# Mutations of an antibody Fv against a bacterial restriction endonuclease

The binder covered a patch of a bacterial restriction endonuclease made up of a polar loop near the C terminus, acidic residues on neighbouring helices and a second loop, and a partly hydrophobic strand surface. All structures and binding effects described here were predicted by computation, and none was measured.

Target sequence: MSALRDRGIVRSSNNPVADYTETLVSRVLGLSLESQSQAGYDARGTDGTRYQIKGRRLTPHNKSTQLSALRNLALRPFDTLAAVVYATDLSVLYGALIPIEVVAELSRFSTHSNSHIFLFRRNVLEDSRVTDITAALSAP

Starting Fv: VH: QVQLVQSGAEVKKPGSSVKVSCKAFGGSISELELSWVRQAPGQGLEWMGRIKPKFGQINYAQKFQGRVTLIADKSTNTAYMELSSLRSEDTAVYYCAGTDIFSSSGALDIWGQGTMVTVSS VL: DIQMTQSPSSLSASVGDRVTITCRASQGIRKNVAWYQQKPEKAPKSLIYAASNLQSGVPSRFSGSGSGTDFTLTISSLQPEDFATYYCQQTRLTPSTFGGGTKVEIK

Computed backbone of the complex, before any changes:
């Protein structure tokens, strides 16, 4: 078991990648985290934009880019998704801002999990409506 | 309510460069995605590239890669398109056009008036 | 890059006619099409977004339809102010691309 995984596990609550991603994205984009705004988003920009924030860490044993479940998209719980894919060592491989309508369009509804399944593959960045924030997230 | 106002017509010699400005009124360019679209006389619309000033993202059409530079100056609320190594076939009207930075459709709903650039002889 | 093939390249029509303009994408683009109207010496004006949604202030005689690769702009009863050139644009992938245009002329 790698030191990075052990350190991540030890330093985390129930979801250390999610906590890290919220902190990283909010710092880079200048967002205010919403601790009790349980209207289906994690942070808000100074312009009022509501952000859902999701991170996915790839490992040698699991290279899926599937993000955690997206529920109730028809209720428009957020305006944009900030999504990040990490390497095993938590270096940023790529990241994007994805309007909720694009999230809904590119996702599949799963009756098994009663949620939308969104695979954040690198080719999502080719969508002209998607904002590539990889460089911003990788800056010192 | 945002309006885009472009710089005036220009006449250029082959081999020179042109820099067209696009100033926003009634809103910040940081809240826009701005595209540059050109139209040669009697021809259709041609997408050149776009800039998302809020995020520093820039994309160019392959045809213009290496000759076009897109710039946003947030302090003057003005975007620029610079096209270098001009040729006679670069004679066109150059439009800046935009939409909300978080648009889900990608449609260009705000257009500048266009800037005629003539490259002669 | 996605090619947008627009047809016809021109047409002649009378006031009151139903006009249909088509665009075909070289690959599936779902509903990611916008339509524009351009009058001589003017900037384009957005008419339709996401294949079928009218922009604010656009008359209801304009409509859009289609999904996948085949898209249509329809003017149900042509008016004098509708004589113009119309463009489709795919907004699915970067670089974005326009159709070649359809000039609607008075008969």
């Amino acid at each position: 078991m790698s030191a990075l995984r052990d350190r991540g596990i030890v330093r985390s609550s129930n979801n250390p990648v999610a906590d890290y991603t919220e902190t990283l994205v909010s710092r880079v984009l200048g967002l205010s985290l919403e601790s009790q705004s349980q209207a289906g988003y994690d942070a808000r920009g100074t312009d009022g934009t509501r952000y859902q924030i999701k991170g996915r860490r790839l490992t040698p044993h699991n290279k899926s880019t599937q993000l955690s479940a997206l529920r109730n998209l028809a209720l428009r719980p957020f305006d944009t998704l900030a999504a990040v894919v990490y390497a095993t060592d938590l270096s940023v491989l790529y990241g994007a801002l994805i309007p909720i309508e694009v999230v809904a369009e590119l996702s599949r509804f799963s009756t098994h999990s009663n949620s939308h399944i969104f695979l954040f593959r690198r080719n999502v960045l080719e969508d002209s409506r998607v904002t590539d924030i990889t460089a911003a997230l990788s800056a010192p | 309510q945002v309006q885009l106002v472009q710089s005036g017509a220009e006449v250029k010699k082959p081999g020179s460069s042109v820099k067209v400005s696009c100033k926003a009124f009634g809103g910040s360019i940081s809240e826009l995605e701005l595209s540059w679209v050109r139209q040669a006389p009697g021809q259709g619309l041609e997408w050149m590239g776009r800039i998302k000033p809020k995020f520093g993202q820039i994309n160019y059409a392959q045809k213009f890669q290496g000759r076009v530079t897109l710039i946003a100056d947030k302090s003057t609320n003005t975007a620029y398109m610079e096209l270098s190594s001009l040729r006679s076939e670069d004679t066109a009207v150059y439009y800046c056009a935009g939409t909300d930075i978080f648009s889900s459709s990608g449609a260009l709903d705000i257009w500048g008036q266009g800037t005629m650039v003539t490259v002669s002889s | 890059d996605i090619q947008m093939t627009q047809s016809p390249s021109s047409l002649s029509a009378s006031v009151g006619d139903r006009v249909t303009i088509t665009c075909r994408a070289s690959q599936g683009i779902r509903k990611n099409v916008a339509w524009y109207q351009q009058k001589p010496e003017k900037a384009p004006k957005s008419l339709i977004y996401a294949a079928s949604n009218l922009q604010s202030g656009v008359p209801s005689r304009f409509s859009g339809s289609g999904s996948g690769t085949d898209f249509t702009l329809t003017i149900s009863s042509l008016q004098p102010e509708d004589f113009a050139t119309y463009y489709c644009q795919q907004t699915r992938l970067t670089p974005s691309t326009f159709g070649g245009g359809t000039k609607v002329e008075i008969k």

Numbering is sequential along each chain and follows no antibody scheme. Binder residues carry the prefix VH or VL, and unprefixed residues belong to the target. Each round mutated the reference, meaning the best design so far, and was compared with it.

## Round 1

VH G106E with VL L93E was predicted to be very harmful. In the reference, VH G106 in CDR-H3 grazed R129, and VL L93 in CDR-L3 rested against E126. The variant could not be placed reliably on the target. A glutamate beside E126 may have been repelled, but the two mutations were not separated.

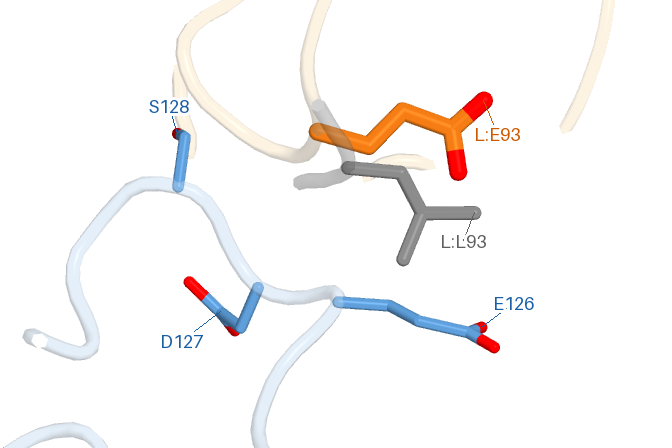
VL L93E near E126, D127 and S128, with the old side chain gray, the new one orange and target residues blue. The close-ups each come from a single predicted structure, whose polar contacts are dashed; the text counts only contacts that most of the models share.

## Round 2

The combination of VH F55Y, VH G106V and VL R92Y was predicted to do considerable harm. VH F55 in CDR-H2 had lain against L97 and T131, while VL R92 had formed a salt bridge with D127. Tyrosine would add a polar hydroxyl at the first site and remove the charge at the second, but no dependable binding geometry emerged to show which mattered.

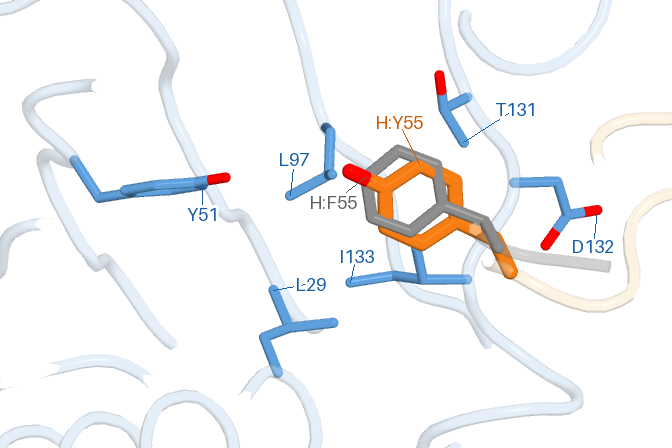
VH F55Y among L29, Y51, L97 and T131.

## Round 3

For VH K54R, VH F55Y and VH G106V, the predicted effect was strongly harmful. VH K54 had made a salt bridge with D47, which arginine could in principle preserve. The modelled complex was too uncertain to interpret. The two mutations shared with round 2 came under suspicion, though neither could be blamed individually.

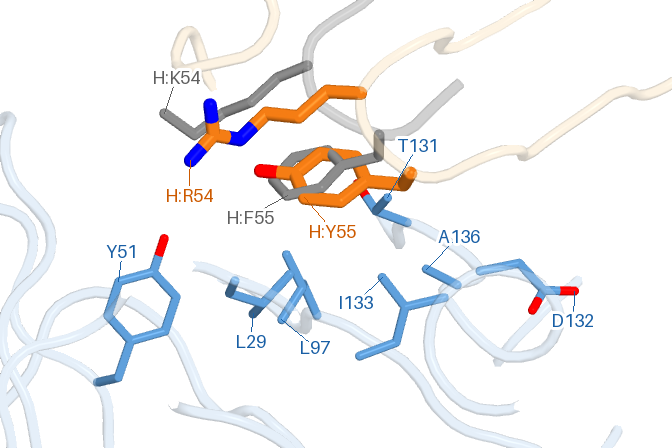
VH F55Y and VH K54R with L29, L97, T131 and A136.

## Round 4

Pairing VL R30H with VL L93F was predicted to be harmful. VL H30 in CDR-L1 still touched and hydrogen-bonded to E105, but lacked the arginine's salt bridge, consistent with histidine being mostly uncharged. VL F93 only brushed E126 and S128, so the larger ring had less contact with E126 than leucine had. Among other shifts, the salt bridge from VH K54 to D47 also disappeared.

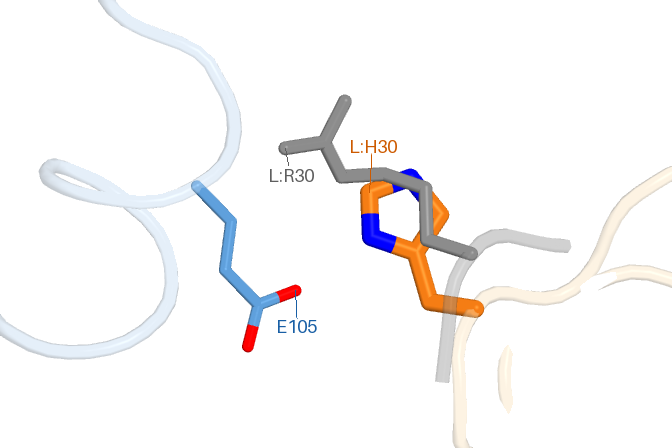
VL R30H beside E105.

## Round 5

VH L34I, VH Q57A and VH F102H were together predicted to be helpful, and all three entered the reference. VH F102 had leaned on T49 and T80, whereas the histidine stayed against T49 and hydrogen-bonded to both T49 and D47. A polar ring plausibly suited this polar edge better. VH A57 gave up the glutamine's hydrogen bond to the D132 backbone and most of its contact with T131 and D132. Neither residue at VH 34 engaged the target steadily. The gain belonged to the set as a whole.

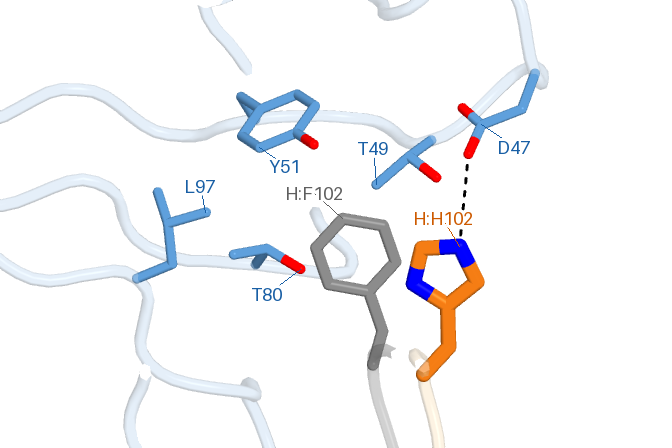
VH F102H with D47, T49, Y51 and T80.

## Round 6

Introducing VH F55S, VL R30Y and VL L93D was predicted to be severely harmful. The original side chains had contacted L97 and T131, E105, and E126, respectively, and the variant found no well-defined placement. Possible causes were the loss of a hydrophobic ring, the loss of a salt bridge and a new acid beside E126.

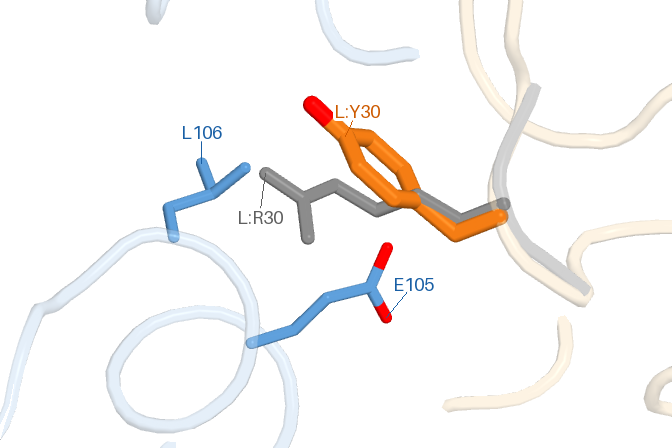
VL R30Y near E105 and L106, with the variant superimposed on the reference pose.

## Round 7

VH E31Y, VL R30E and VL N32D had a very harmful predicted effect. The tyrosine removed a negative charge near D47 but found no lasting contact. VL E30 replaced the salt bridge to E105 with a pair of like charges, and VL D32 lost the asparagine's hydrogen bonds to E105 and R129. VL R92 moved from D127 to E105, and VH H102 left T49. Repulsion between an acidic CDR-L1 and E105 was a likely contributor.

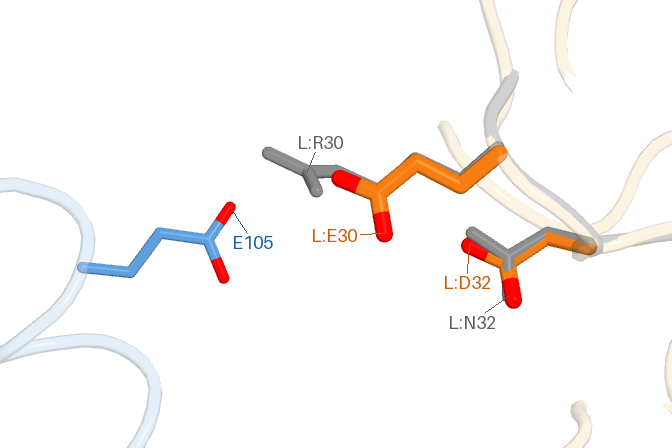
VL R30E and VL N32D near E105, with the reference binder superimposed on the new pose.

## Round 8

The prediction for VL T91W with VL T94Y was harmful. Both positions kept their backbone hydrogen bonds, to S128 and E126 respectively. The tryptophan added contact with R129, and the tyrosine met D127 and S128 and hydrogen-bonded to the S128 backbone. However, VH H102 lost its hold on T49, and VL R92 exchanged D127 for E105. The two large rings may have gained local contact at the expense of the overall fit.

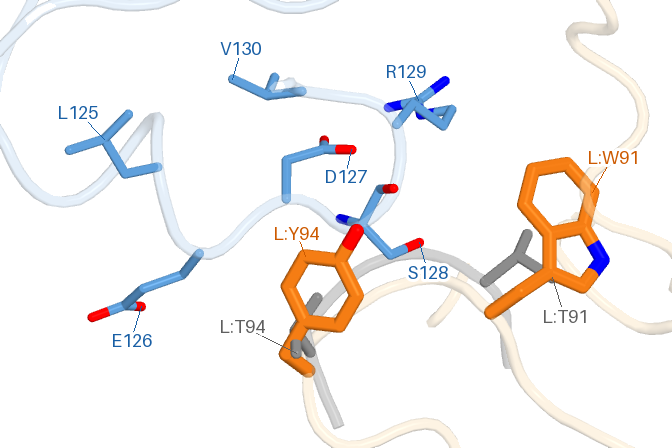
VL T94Y and VL T91W along the target segment from L125 to V130.

## Round 9

VH S104N and VL R92I were jointly predicted to be highly harmful. VH S104 had touched P99 and E101, while the asparagine reached only P99. VL I92 retained the main-chain hydrogen bond with S128 but could not form the salt bridge to D127. Losing a positive charge on this acidic surface may have contributed, although the pairing left that unresolved.

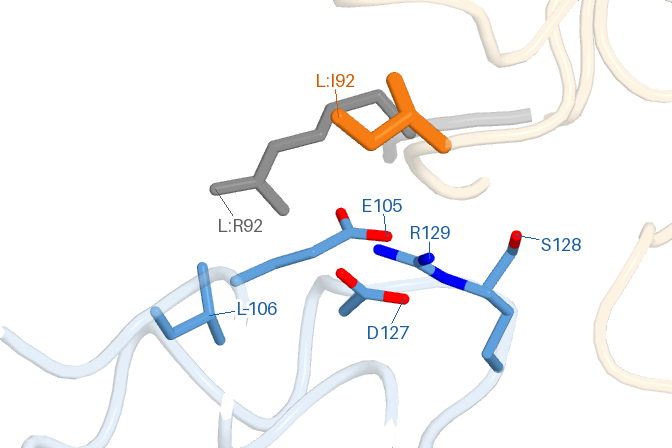
VL R92I with E105, D127, S128 and R129.

## Round 10

A large harmful effect was predicted for VH K52D with VH S104K. VH K52 had lain along T131 and hydrogen-bonded to it, and VH S104 had sat against P99 and E101. No trustworthy arrangement of the complex was obtained. Aspartate may have been too short to replace the lysine, and the new lysine may have been crowded or repelled by R129, despite the nearby E101.

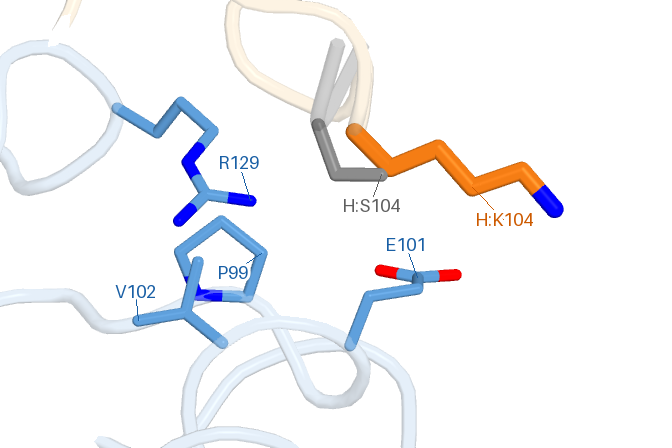
VH S104K near P99, E101, V102 and R129.

## Round 11

VL N32Y with VL R92Y was predicted to be harmless but no real improvement, so the reference stood. VL Y32 lost the hydrogen bond to E105, kept one to R129 and settled against that arginine. VL Y92 lost the D127 salt bridge but held S128 through its backbone, while VH H102 parted from T49. Aromatic rings pair well with arginine, so the new contact may have offset the losses.

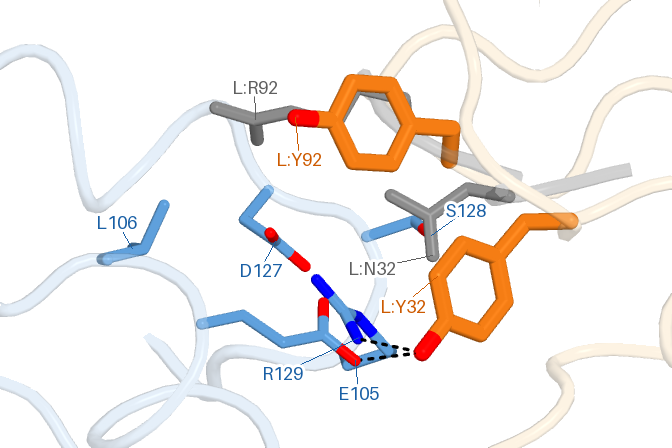
VL R92Y and VL N32Y with E105, D127, S128 and R129.

## Round 12

Combining VH S104T and VH G106V was predicted to be helpful, and both were carried forward. The threonine kept contact with P99 but not E101. The valine pressed against R129, which glycine had scarcely reached, and may have filled a gap there. VL R92 also gained a salt bridge to E105, while VH H102 lost its packing against T49. Neither mutation was tested alone, but valine was evidently acceptable in this setting despite rounds 2 and 3.

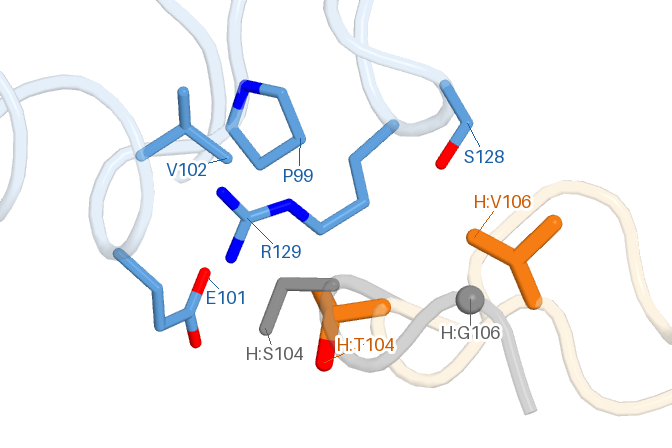
VH S104T and VH G106V with P99, E101, S128 and R129.

## Round 13

VH F55Y with VL R92Y was predicted to be very harmful. VH Y55 kept the phenylalanine's contacts with L29, L97 and T131 and added I133. VL Y92 lost the salt bridges to E105 and D127, and VL R30 came close to the similarly charged R129. Every variant carrying VH F55Y had fared very poorly, suggesting that its hydroxyl was unwelcome among these mostly hydrophobic neighbours, although other mutations always accompanied it.

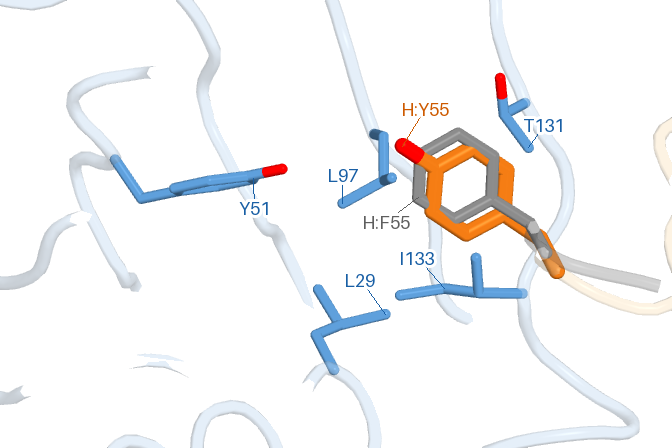
VH F55Y among L29, L97, T131 and I133.

## Round 14

On its own, VL R92A was predicted to be harmful. The backbone hydrogen bonds to S128 survived, but both salt bridges, to E105 and D127, vanished, and VL R30 no longer packed against E105. This single change showed that the arginine side chain mattered in the model, probably by linking two acidic residues.

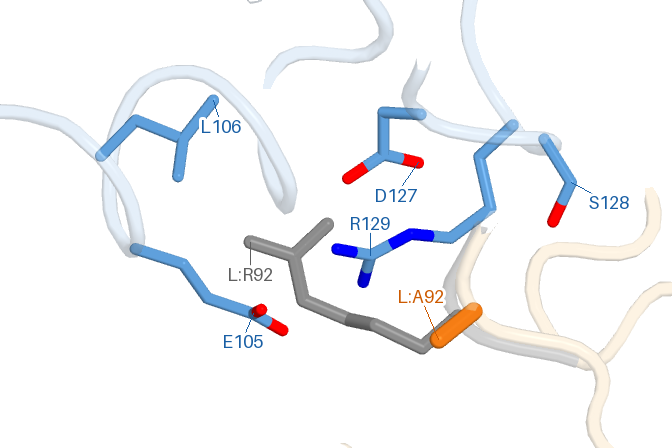
VL R92A with E105, D127, S128 and R129.

## Round 15

The single mutation VH A57H was predicted to be strongly harmful. Alanine had only skimmed T131 and D132, whereas histidine contacted both and hydrogen-bonded to the D132 backbone, much as the original glutamine had. These added contacts did not explain the result.

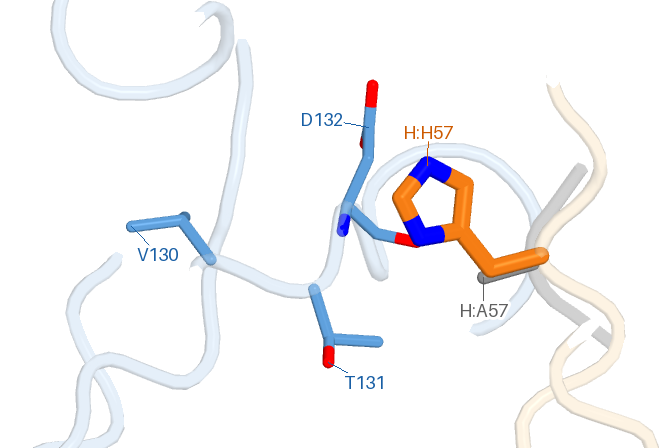
VH A57H beside V130, T131 and D132.

## Round 16

VL R30G and VL T94S together had a harmful predicted effect. Glycine gave up the arginine's packing and salt bridge with E105, while serine preserved the main-chain hydrogen bond with E126. A backbone hydrogen bond to S128 passed from VL T91 to VL L93. The lost salt bridge seemed the likelier cause, in keeping with the other replacements of VL R30.

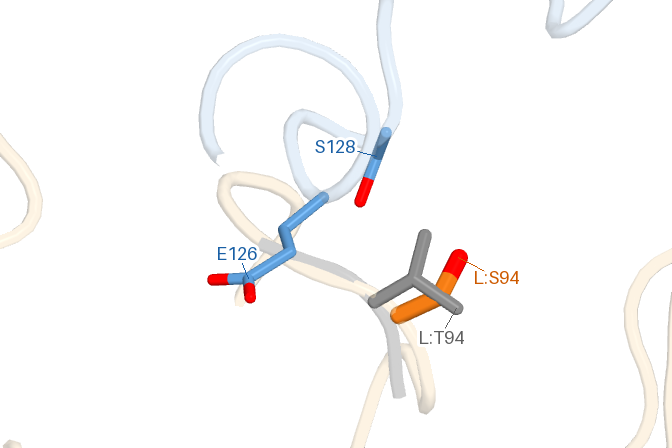
VL T94S near E126 and S128.

## Round 17

VL T94L alone was predicted to be helpful and was retained. Leucine kept the main-chain hydrogen bond with E126 and added contact with S128, while VH R50 gained a hydrogen bond to the V130 backbone. A medium-sized aliphatic side chain may have seated the target loop more snugly between the two chains.

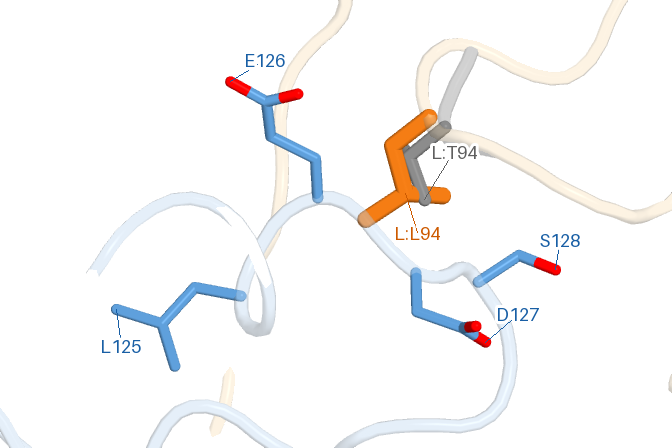
VL T94L with L125, E126, D127 and S128.

## Final design and preferences of the target

The best design was that of round 17, which combined VH L34I, VH Q57A, VH F102H, VH S104T, VH G106V and VL T94L. It was predicted to be far better than the starting Fv, and its interface was modelled with confidence.

Final Fv: VH: QVQLVQSGAEVKKPGSSVKVSCKAFGGSISELEISWVRQAPGQGLEWMGRIKPKFGAINYAQKFQGRVTLIADKSTNTAYMELSSLRSEDTAVYYCAGTDIHSTSVALDIWGQGTMVTVSS VL: DIQMTQSPSSLSASVGDRVTITCRASQGIRKNVAWYQQKPEKAPKSLIYAASNLQSGVPSRFSGSGSGTDFTLTISSLQPEDFATYYCQQTRLLPSTFGGGTKVEIK

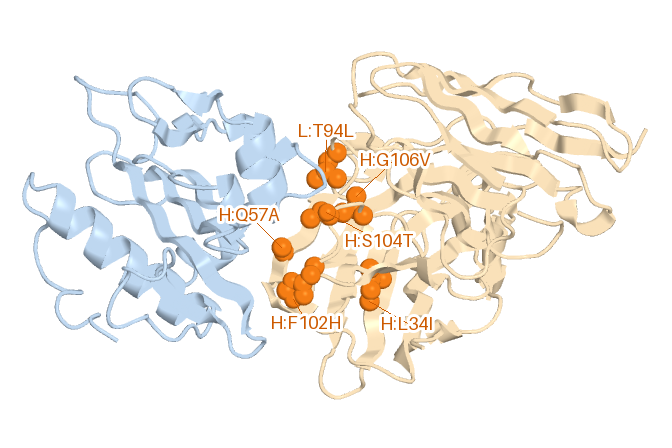
The final complex, with the target pale blue, the binder pale orange and side chains differing from the start as orange spheres.

The predictions favored a binder that held the target segment from E126 to T131 largely through main-chain hydrogen bonds. These involved the backbones of VL 91, VL 92 and VL 94, and VH R50 reaching the target backbone, with VH K52 engaging T131. Around this core they favored positive charges facing acids: VL R92 at E105 and D127, VL R30 at E105, and VH K54 at D47. Only VL R92 was tested alone, and its replacement was tolerated only alongside VL N32Y.

Nonpolar side chains completed the fit, with leucine at VL 93 and VL 94, phenylalanine at VH 55 and valine at VH 106. The best design also had a hydrogen-bonding histidine at VH 102, a compact threonine at VH 104 and a small alanine at VH 57. Among these, only the choices at VL 94 and VH 57 had support from single mutations.

The predictions disfavored histidine at VH 57 and, on the evidence of combined mutations, acids at VL 30, VL 32, VL 93, VH 52 and VH 106, tyrosine or serine at VH 55, and paired bulky rings at VL 91 and VL 94. Complementary charge and suitable size appeared to be better guides to predicted binding than added contact alone.